# Minibinder mutations against a VRR-NUC domain-containing protein

A loop tyrosine, offering both an aromatic ring and hydrogen-bonding groups, marks this site on a VRR-NUC domain-containing protein from Micrococcaceae. The site extends across strands and onto a helix bearing aspartates, and the starting binder is a helical protein of 68 residues.

Target sequence: MPKLPVESEEIVMRRITSHLQSHWPNALYHVDFGSGANLTKAQAGKQIMLNGRRGHPDIVIYEVRGSFAGLAIEVKRESERIYKRDGTPVTEHVGEQMKYLGEMAARGWYAVFGVGAPDCIQLIDDYLGGKLEPESDQD

Starting binder sequence: MSKKQYILSGRLLGPVLSPEIRKQIFEVVKGMSKRAVNRISPSEISQLGRLAQENPEKALRRLRKLAQ

Predicted complex (target, then binder):
């Protein structure tokens, strides 16, 4: 089967949440999607004031696994660049996202980028299925 | 970088706050041959992500081994 075209952010998110709902129906999650796209200037200003920080991840799963408090995923489409040649964030926005993930990791979350829907789905299955737990002598 | 290199870097670089360790991880992933990248299983990617959270230096050592 030939490869599908590059998926929109909405389609990627729909594939991920459909998987969560069908394969992990009891998992508690939140999706932060569409913020900024249709907001008025007043609504955008209110959101910034209330949140205090930019770069909140797209998906948060409120399920404890092993030593992790939960799973946080910043979703990137396969067509998106994340890093410059030297490994620094490609834009200020990506830098804010990377910082937010690091702050969540410091607070005990498993906080990563996910690249495309299949990758995010595998990540979710690995996390919720307990595959991130230490395995004997694999280090 | 290939798709799998981006996936691998996303697991390793997101949780690592040290700029020096982050740079070293990025350079290893960027320099990996396609053969080396394709040998890494999804389970190994998940374990590397866990290691990066708990012990970034160990994650880097394991990554260098896998890159050979």
């Amino acid at each position: 089967m030939p490869k599908l075209p590059v998926e929109s952010e909405e389609i990627v998110m729909r594939r991920i949440t459909s998987h969560l709902q069908s394969h992990w129906p009891n998992a508690l999650y939140h999706v932060d999607f569409g913020s900024g796209a249709n907001l008025t200037k007043a609504q955008a200003g209110k959101q910034i004031m209330l949140n205090g920080r930019r770069g909140h991840p797209d998906i948060v799963i409120y399920e404890v696994r092993g030593s992790f408090a939960g799973l946080a995923i910043e979703v990137k489409r396969e067509s998106e660049r994340i890093y410059k040649r030297d490994g620094t964030p490609v834009t200020e926005h990506v830098g804010e996202q990377m910082k937010y993930l690091g702050e969540m990791a410091a607070r005990g979350w498993y906080a990563v980028f996910g690249v495309g829907a299949p990758d995010c789905i595998q990540l979710i299955d690995d996390y919720l299925g307990g595959k991130l737990e230490p395995e004997s002598d694999q280090d | 970088m290939s798709k799998k290199q981006y996936i691998l870097s996303g697991r390793l670089l997101g949780p690592v706050l040290s700029p020096e360790i982050r740079k070293q991880i990025f350079e290893v992933v960027k320099g990996m041959s396609k053969r080396a990248v394709n040998r890494i299983s999804p389970s190994e990617i998940s374990q590397l992500g866990r290691l990066a959270q708990e012990n970034p230096e160990k994650a880097l050592r394991r990554l260098r081994k896998l890159a050979q």

All structures and outcomes here are computed predictions of the interface, untested by experiment. Each design is built on and compared with the reference, the best design so far, which is initially the starting binder. Mutated residues always belong to the binder, and the residues they contact belong to the target.

## Design 1

Asparagine goes in place of Ser46, which hydrogen-bonds to target Asp126 from the binder's fourth helix. The prediction is essentially unchanged, so the reference keeps serine. Asn46 retains that bond, reaches Leu123 and Leu132, and adds a backbone hydrogen bond with Tyr110, yet the extra contacts bring no clear benefit.

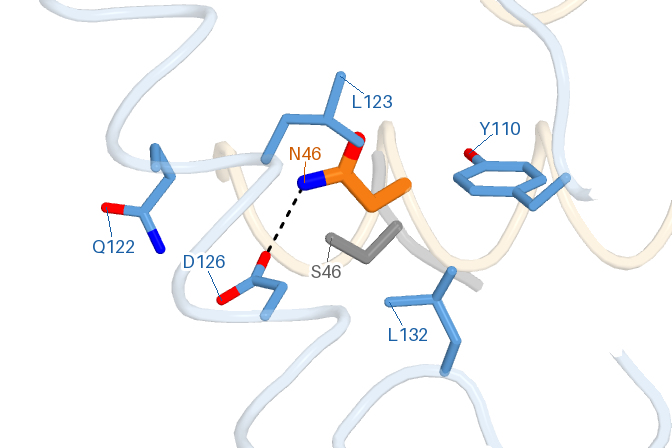
Asparagine (orange) in place of Ser46 (gray), with target Tyr110, Leu123, Asp126 and Leu132 in blue. The close-ups each come from a single predicted structure, whose polar contacts are dashed; the text goes by what most predictions agree on, which may be fewer bonds.

## Design 2

This design has proline in place of Phe26, tryptophan in place of Gln47 and lysine in place of Gln53. Phe26 lies against the target's Tyr83 loop, Gln47 bonds to the backbone of Lys131 and Glu133, and Gln53 touches Phe68 and Tyr110. A large predicted loss follows, with no reliable placement of the binder. Proline may disrupt the second helix, though its effect is not isolated.

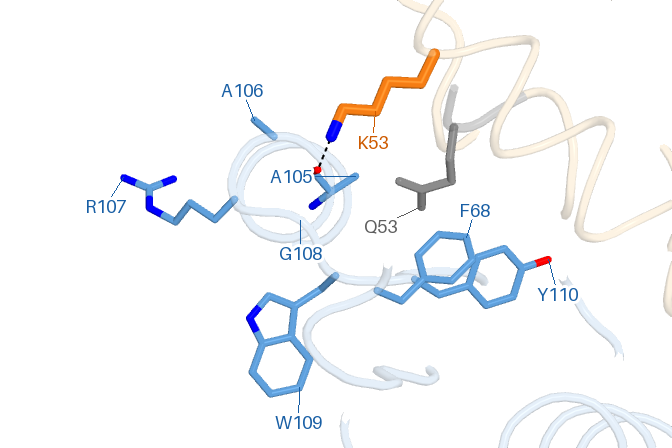
Lysine in place of Gln53, near target Phe68, Trp109 and Tyr110.

## Design 3

The first helix takes phenylalanine in place of Tyr6, leucine in place of Ile7 and serine in place of Gly10. Tyr6 contacts target Ile82 and Tyr83, Ile7 meets Val115 and Asp119, and Gly10 shares a backbone hydrogen bond with Phe113. The combination is predicted to destabilize the complex. The modelled arrangement is too uncertain to implicate any one mutation.

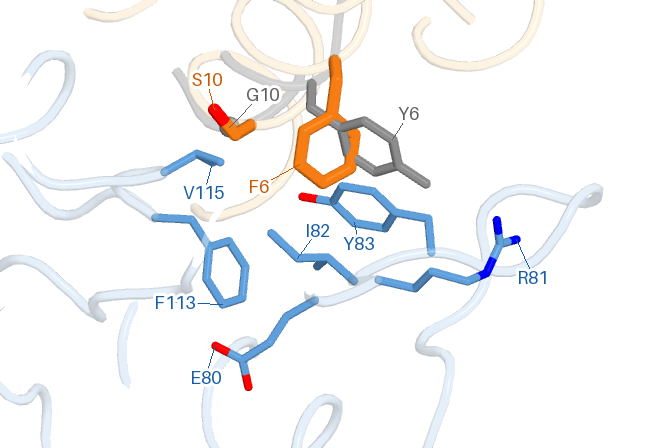
Phenylalanine in place of Tyr6 and serine in place of Gly10, near target Ile82, Tyr83 and Phe113.

## Design 4

Leucine goes in place of Pro15, a loop residue that only grazes target Ala105 and Ala111. The predicted loss is large. No dependable complex emerges, but since proline makes so little contact, its value may lie in shaping the binder's loop.

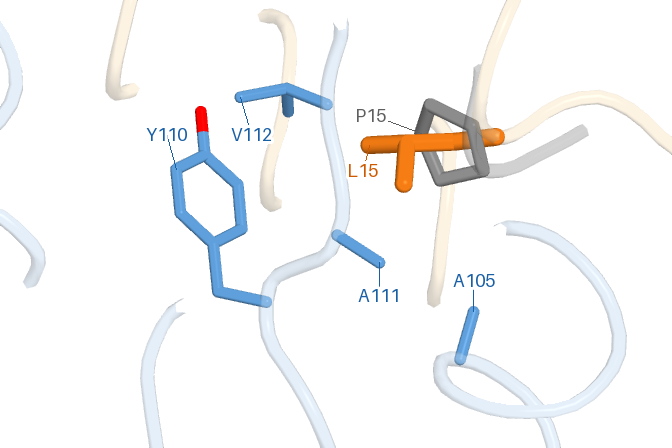
Leucine in place of Pro15, near target Ala105 and Ala111.

## Design 5

The binder carries phenylalanine in place of Tyr6, methionine in place of Lys30 and tyrosine in place of Gln53. The original residues touch, respectively, target Ile82 and Tyr83, the Arg85 backbone, and Phe68 and Tyr110. Together the mutations give a predicted loss. Methionine cannot reproduce lysine's hydrogen bond, but the new contacts are uncertain and any of the mutations could be responsible.

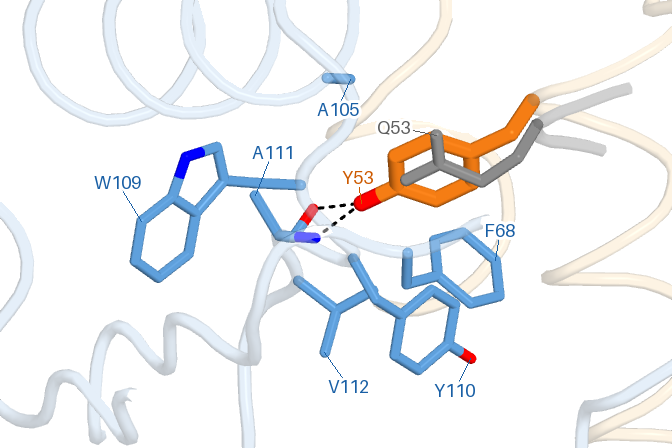
Tyrosine in place of Gln53, near target Phe68 and Tyr110.

## Design 6

Asparagine goes in place of Arg11, which reaches from the first helix to form a salt bridge with target Asp119, bond to the Phe113 backbone and touch Val112 and Leu123. This is predicted to destabilize the complex severely. The binder's position becomes uncertain, probably because a short, neutral amide supplies neither arginine's reach nor its charge.

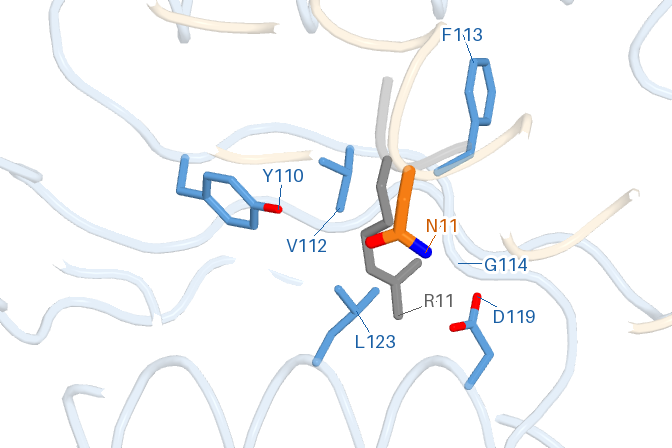
Asparagine in place of Arg11, near target Phe113, Asp119 and Leu123.

## Design 7

The mutation is lysine in place of Ile7, which rests against target Val115 and Asp119. It brings a predicted loss, leaving the starting binder as the reference. There are no trustworthy new contacts to inspect, but nonpolar packing on Val115 may matter more than another charge near Asp119.

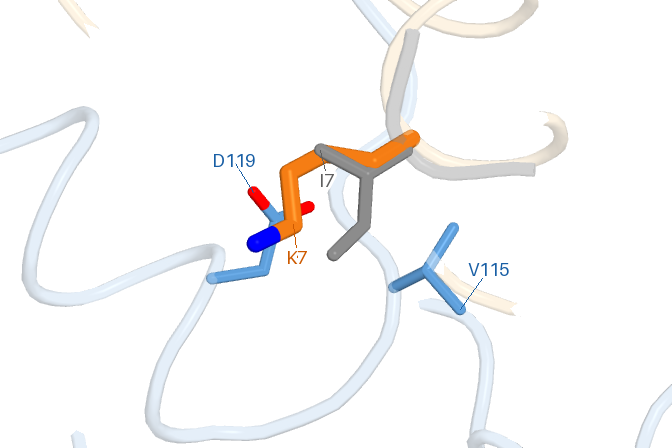
Lysine in place of Ile7, near target Val115 and Asp119.

## Design 8

Proline goes in place of Ser46, the hydrogen-bond partner of target Asp126. The result is a predicted gain and a new reference. Pro46 gives up the bond and nestles against Asp126, Lys131 and Leu132, while binder Met1 and Ser9 gain contacts with target Tyr83. Asparagine also reaches Leu132 without benefit, so proline's ring may help by adjusting how the binder sits.

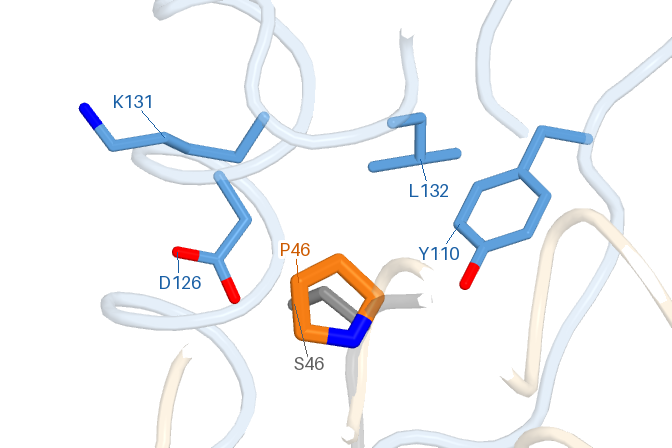
Proline in place of Ser46, near target Asp126, Lys131 and Leu132.

## Design 9

This design puts arginine in place of Pro15, glutamate in place of Lys30 and serine in place of Pro46. Pro15 skims target Ala105 and Ala111, Lys30 bonds to the backbone of the similarly charged Arg85, and Pro46 touches Asp126, Lys131 and Leu132. The predicted loss is large, and the bound arrangement is unresolved. Removing Pro15 is a plausible cause given design 4, although the gain at position 46 is also undone.

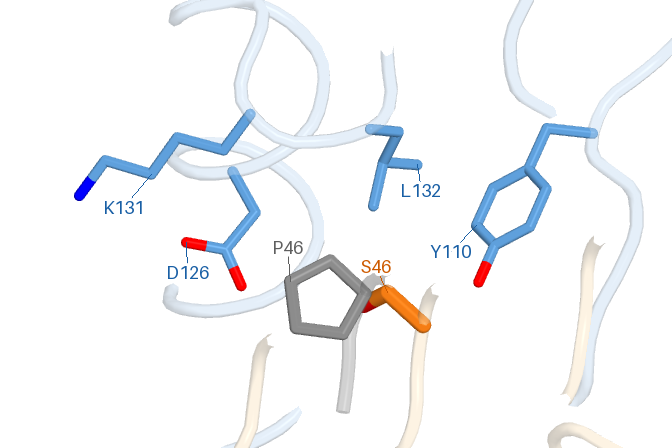
Serine in place of Pro46, near target Asp126 and Leu132.

## Design 10

The mutations are glutamine in place of Leu13, asparagine in place of Pro46 and alanine in place of Arg50. Leu13 touches target Tyr83 from a loop, Pro46 lies by Asp126, and Arg50 contacts Phe68, Pro134 and the Leu132 backbone. The set is predicted to stabilize the complex, and all three enter the reference.

Gln13 stays on Tyr83, Asn46 hydrogen-bonds with Asp126 and Tyr110, and Ala50 fits against Phe68 and Leu132. Binder Gly10 loses its backbone bond to Phe113. The small alanine may let the fourth helix settle more snugly, but the credit cannot be divided.

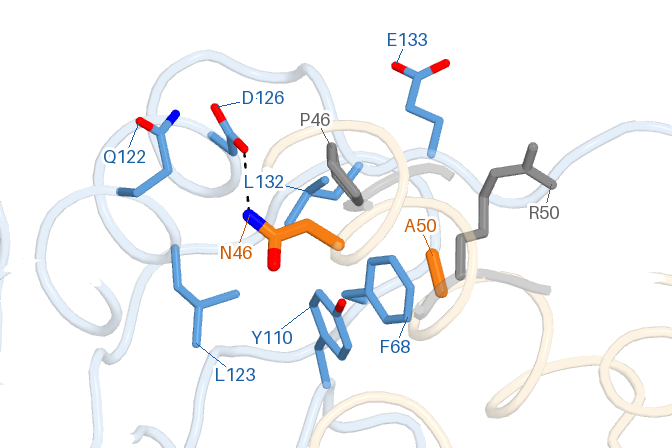
Asparagine in place of Pro46 and alanine in place of Arg50, near target Phe68, Asp126 and Leu132.

## Design 11

Arginine goes in place of Lys30, which bonds to the backbone of target Arg85 from the second helix. Although the charge is preserved, there is a large predicted loss. Arg30 finds no lasting partner, and binder Leu17 leaves target Glu103. The broader guanidinium group may fit poorly where lysine's amine sits.

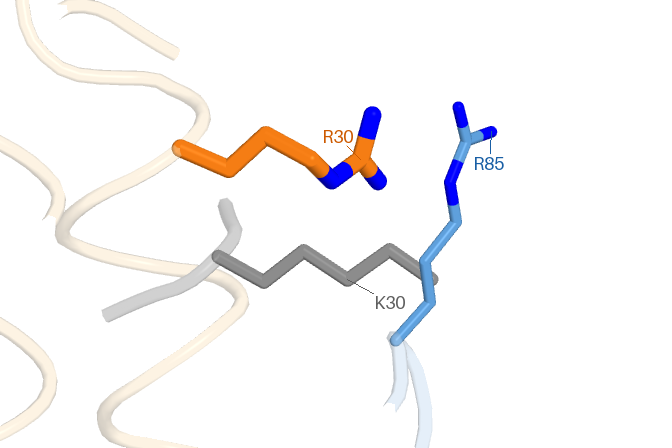
Arginine in place of Lys30, near target Arg85.

## Design 12

The fourth helix takes leucine in place of Pro42, which leans on target Gln122. This is predicted to destabilize the complex greatly. Leu42 still touches Gln122, but binder Gly14 and Leu17 lose contacts with target Gly102 and Glu103. Proline may therefore help position the binder as a whole.

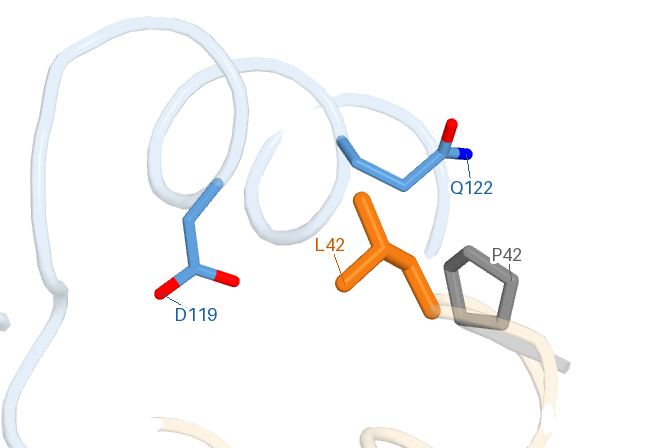
Leucine in place of Pro42, near target Asp119 and Gln122.

## Design 13

Asparagine goes in place of Gly10, which now only brushes target Tyr83, Val112 and Phe113. A predicted gain makes this the reference. The binder shifts: Asn10 meets Ile82, Gln13 adds a backbone hydrogen bond with Tyr83, and Pro15 settles on Met98 and Leu101. Binder Lys3, Tyr6 and Ile7 give up some packing, so the benefit probably comes from the new seating overall.

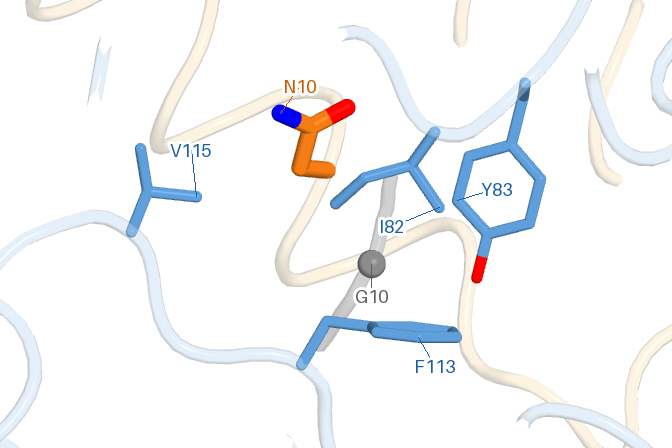
Asparagine in place of Gly10, near target Ile82, Tyr83 and Phe113.

## Design 14

Glutamine goes in place of Arg11, which still engages target Phe113, Asp119 and Leu123. The outcome is a large predicted loss. Gln11 makes only glancing contact with Tyr110, Val112 and Phe113. As with asparagine in design 6, the missing salt bridge and backbone bond are the likely cause.

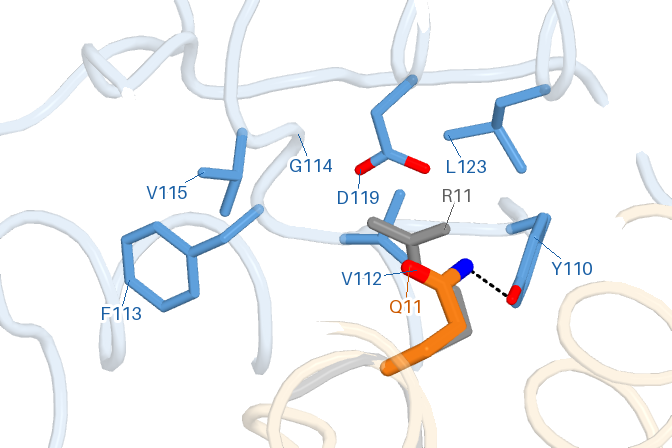
Glutamine in place of Arg11, near target Phe113, Asp119 and Leu123.

## Design 15

The fifth helix takes glutamine in place of Arg62, which has no persistent contact with the target. The predicted effect is about neutral, and the reference keeps arginine. Gln62 also lacks a regular partner, which probably explains the indifference.

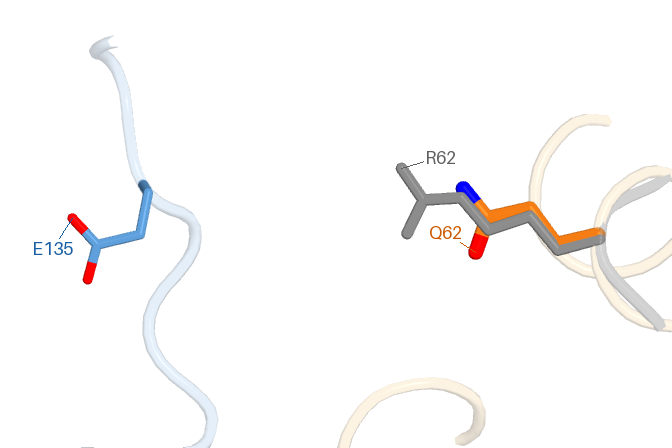
Glutamine in place of Arg62, shown with target Glu135.

## Design 16

This design has leucine in place of Gln13, arginine in place of Gln47 and arginine in place of Ala50. Gln13 contacts target Tyr83, Gln47 bonds to the Lys131 backbone, and Ala50 sits against Phe68, Tyr110 and Leu132. The predicted loss is large.

Leu13 preserves the Tyr83 contacts, while Arg47 trades the Lys131 bond for packing against Leu132. Arg50 reaches Ser67, Phe68, Leu132 and Pro134 but no longer Tyr110. Added bulk on the fourth helix may be at fault, though neither arginine is tested alone.

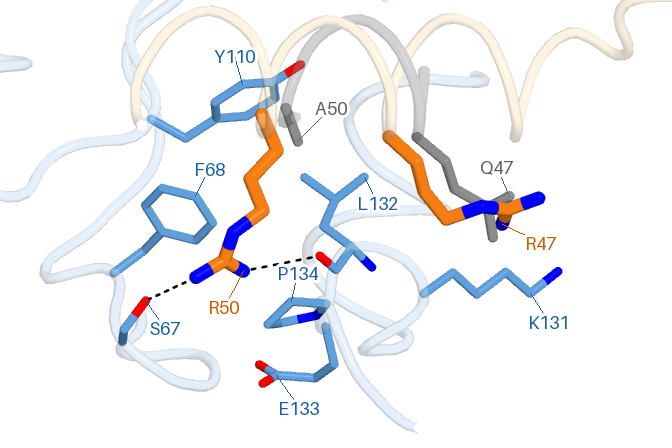
Arginine in place of both Ala50 and Gln47, near target Phe68, Tyr110, Lys131 and Leu132.

## The best design and what the target wants

Design 13 is the best overall, with a large predicted gain over the start and a confidently modelled interface. It carries asparagine in place of Gly10, glutamine in place of Leu13, asparagine in place of Ser46 and alanine in place of Arg50.

Final binder sequence: MSKKQYILSNRLQGPVLSPEIRKQIFEVVKGMSKRAVNRISPSEINQLGALAQENPEKALRRLRKLAQ

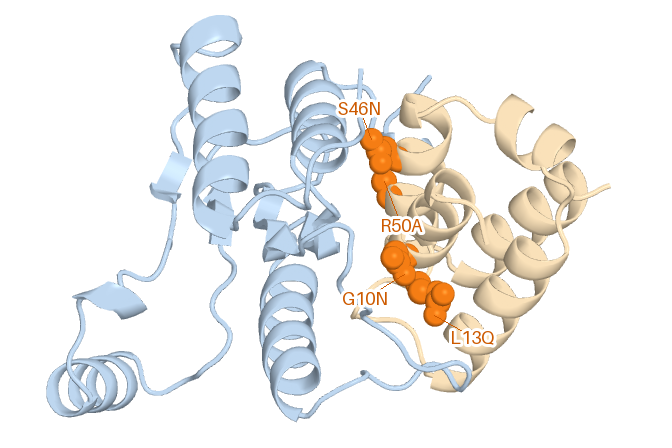
The final complex, with the target pale blue, the binder pale orange and side chains that differ from the start as orange spheres.

The predictions most clearly favor arginine at binder position 11, long and charged enough to link target Asp119 with the Phe113 backbone. Nearby, they favor asparagine at 10 against Ile82, with Gln13, Arg22 and Phe26 lining the target's Tyr83 loop and Pro15 resting on Met98 and Leu101.

Along the binder's fourth helix, the favored pattern is polar side chains at 43, 46 and 47, bonding to target Gln122, Asp126 and the Lys131 backbone. A small residue at 50 faces Phe68, Tyr110 and Leu132, and Gln53 bonds to the backbone of Trp109 and Ala111. The gain from Gln13, Asn46 and Ala50 is supported only as a set.

The predictions argue against neutral amides at 11, leucine in place of Pro15 or Pro42, and lysine at 7. They also disfavor arginine at 30, though that is tested before the binder shifts. Extra contacts alone do not ensure a predicted gain, and a residue with little contact may still hold the binder in position.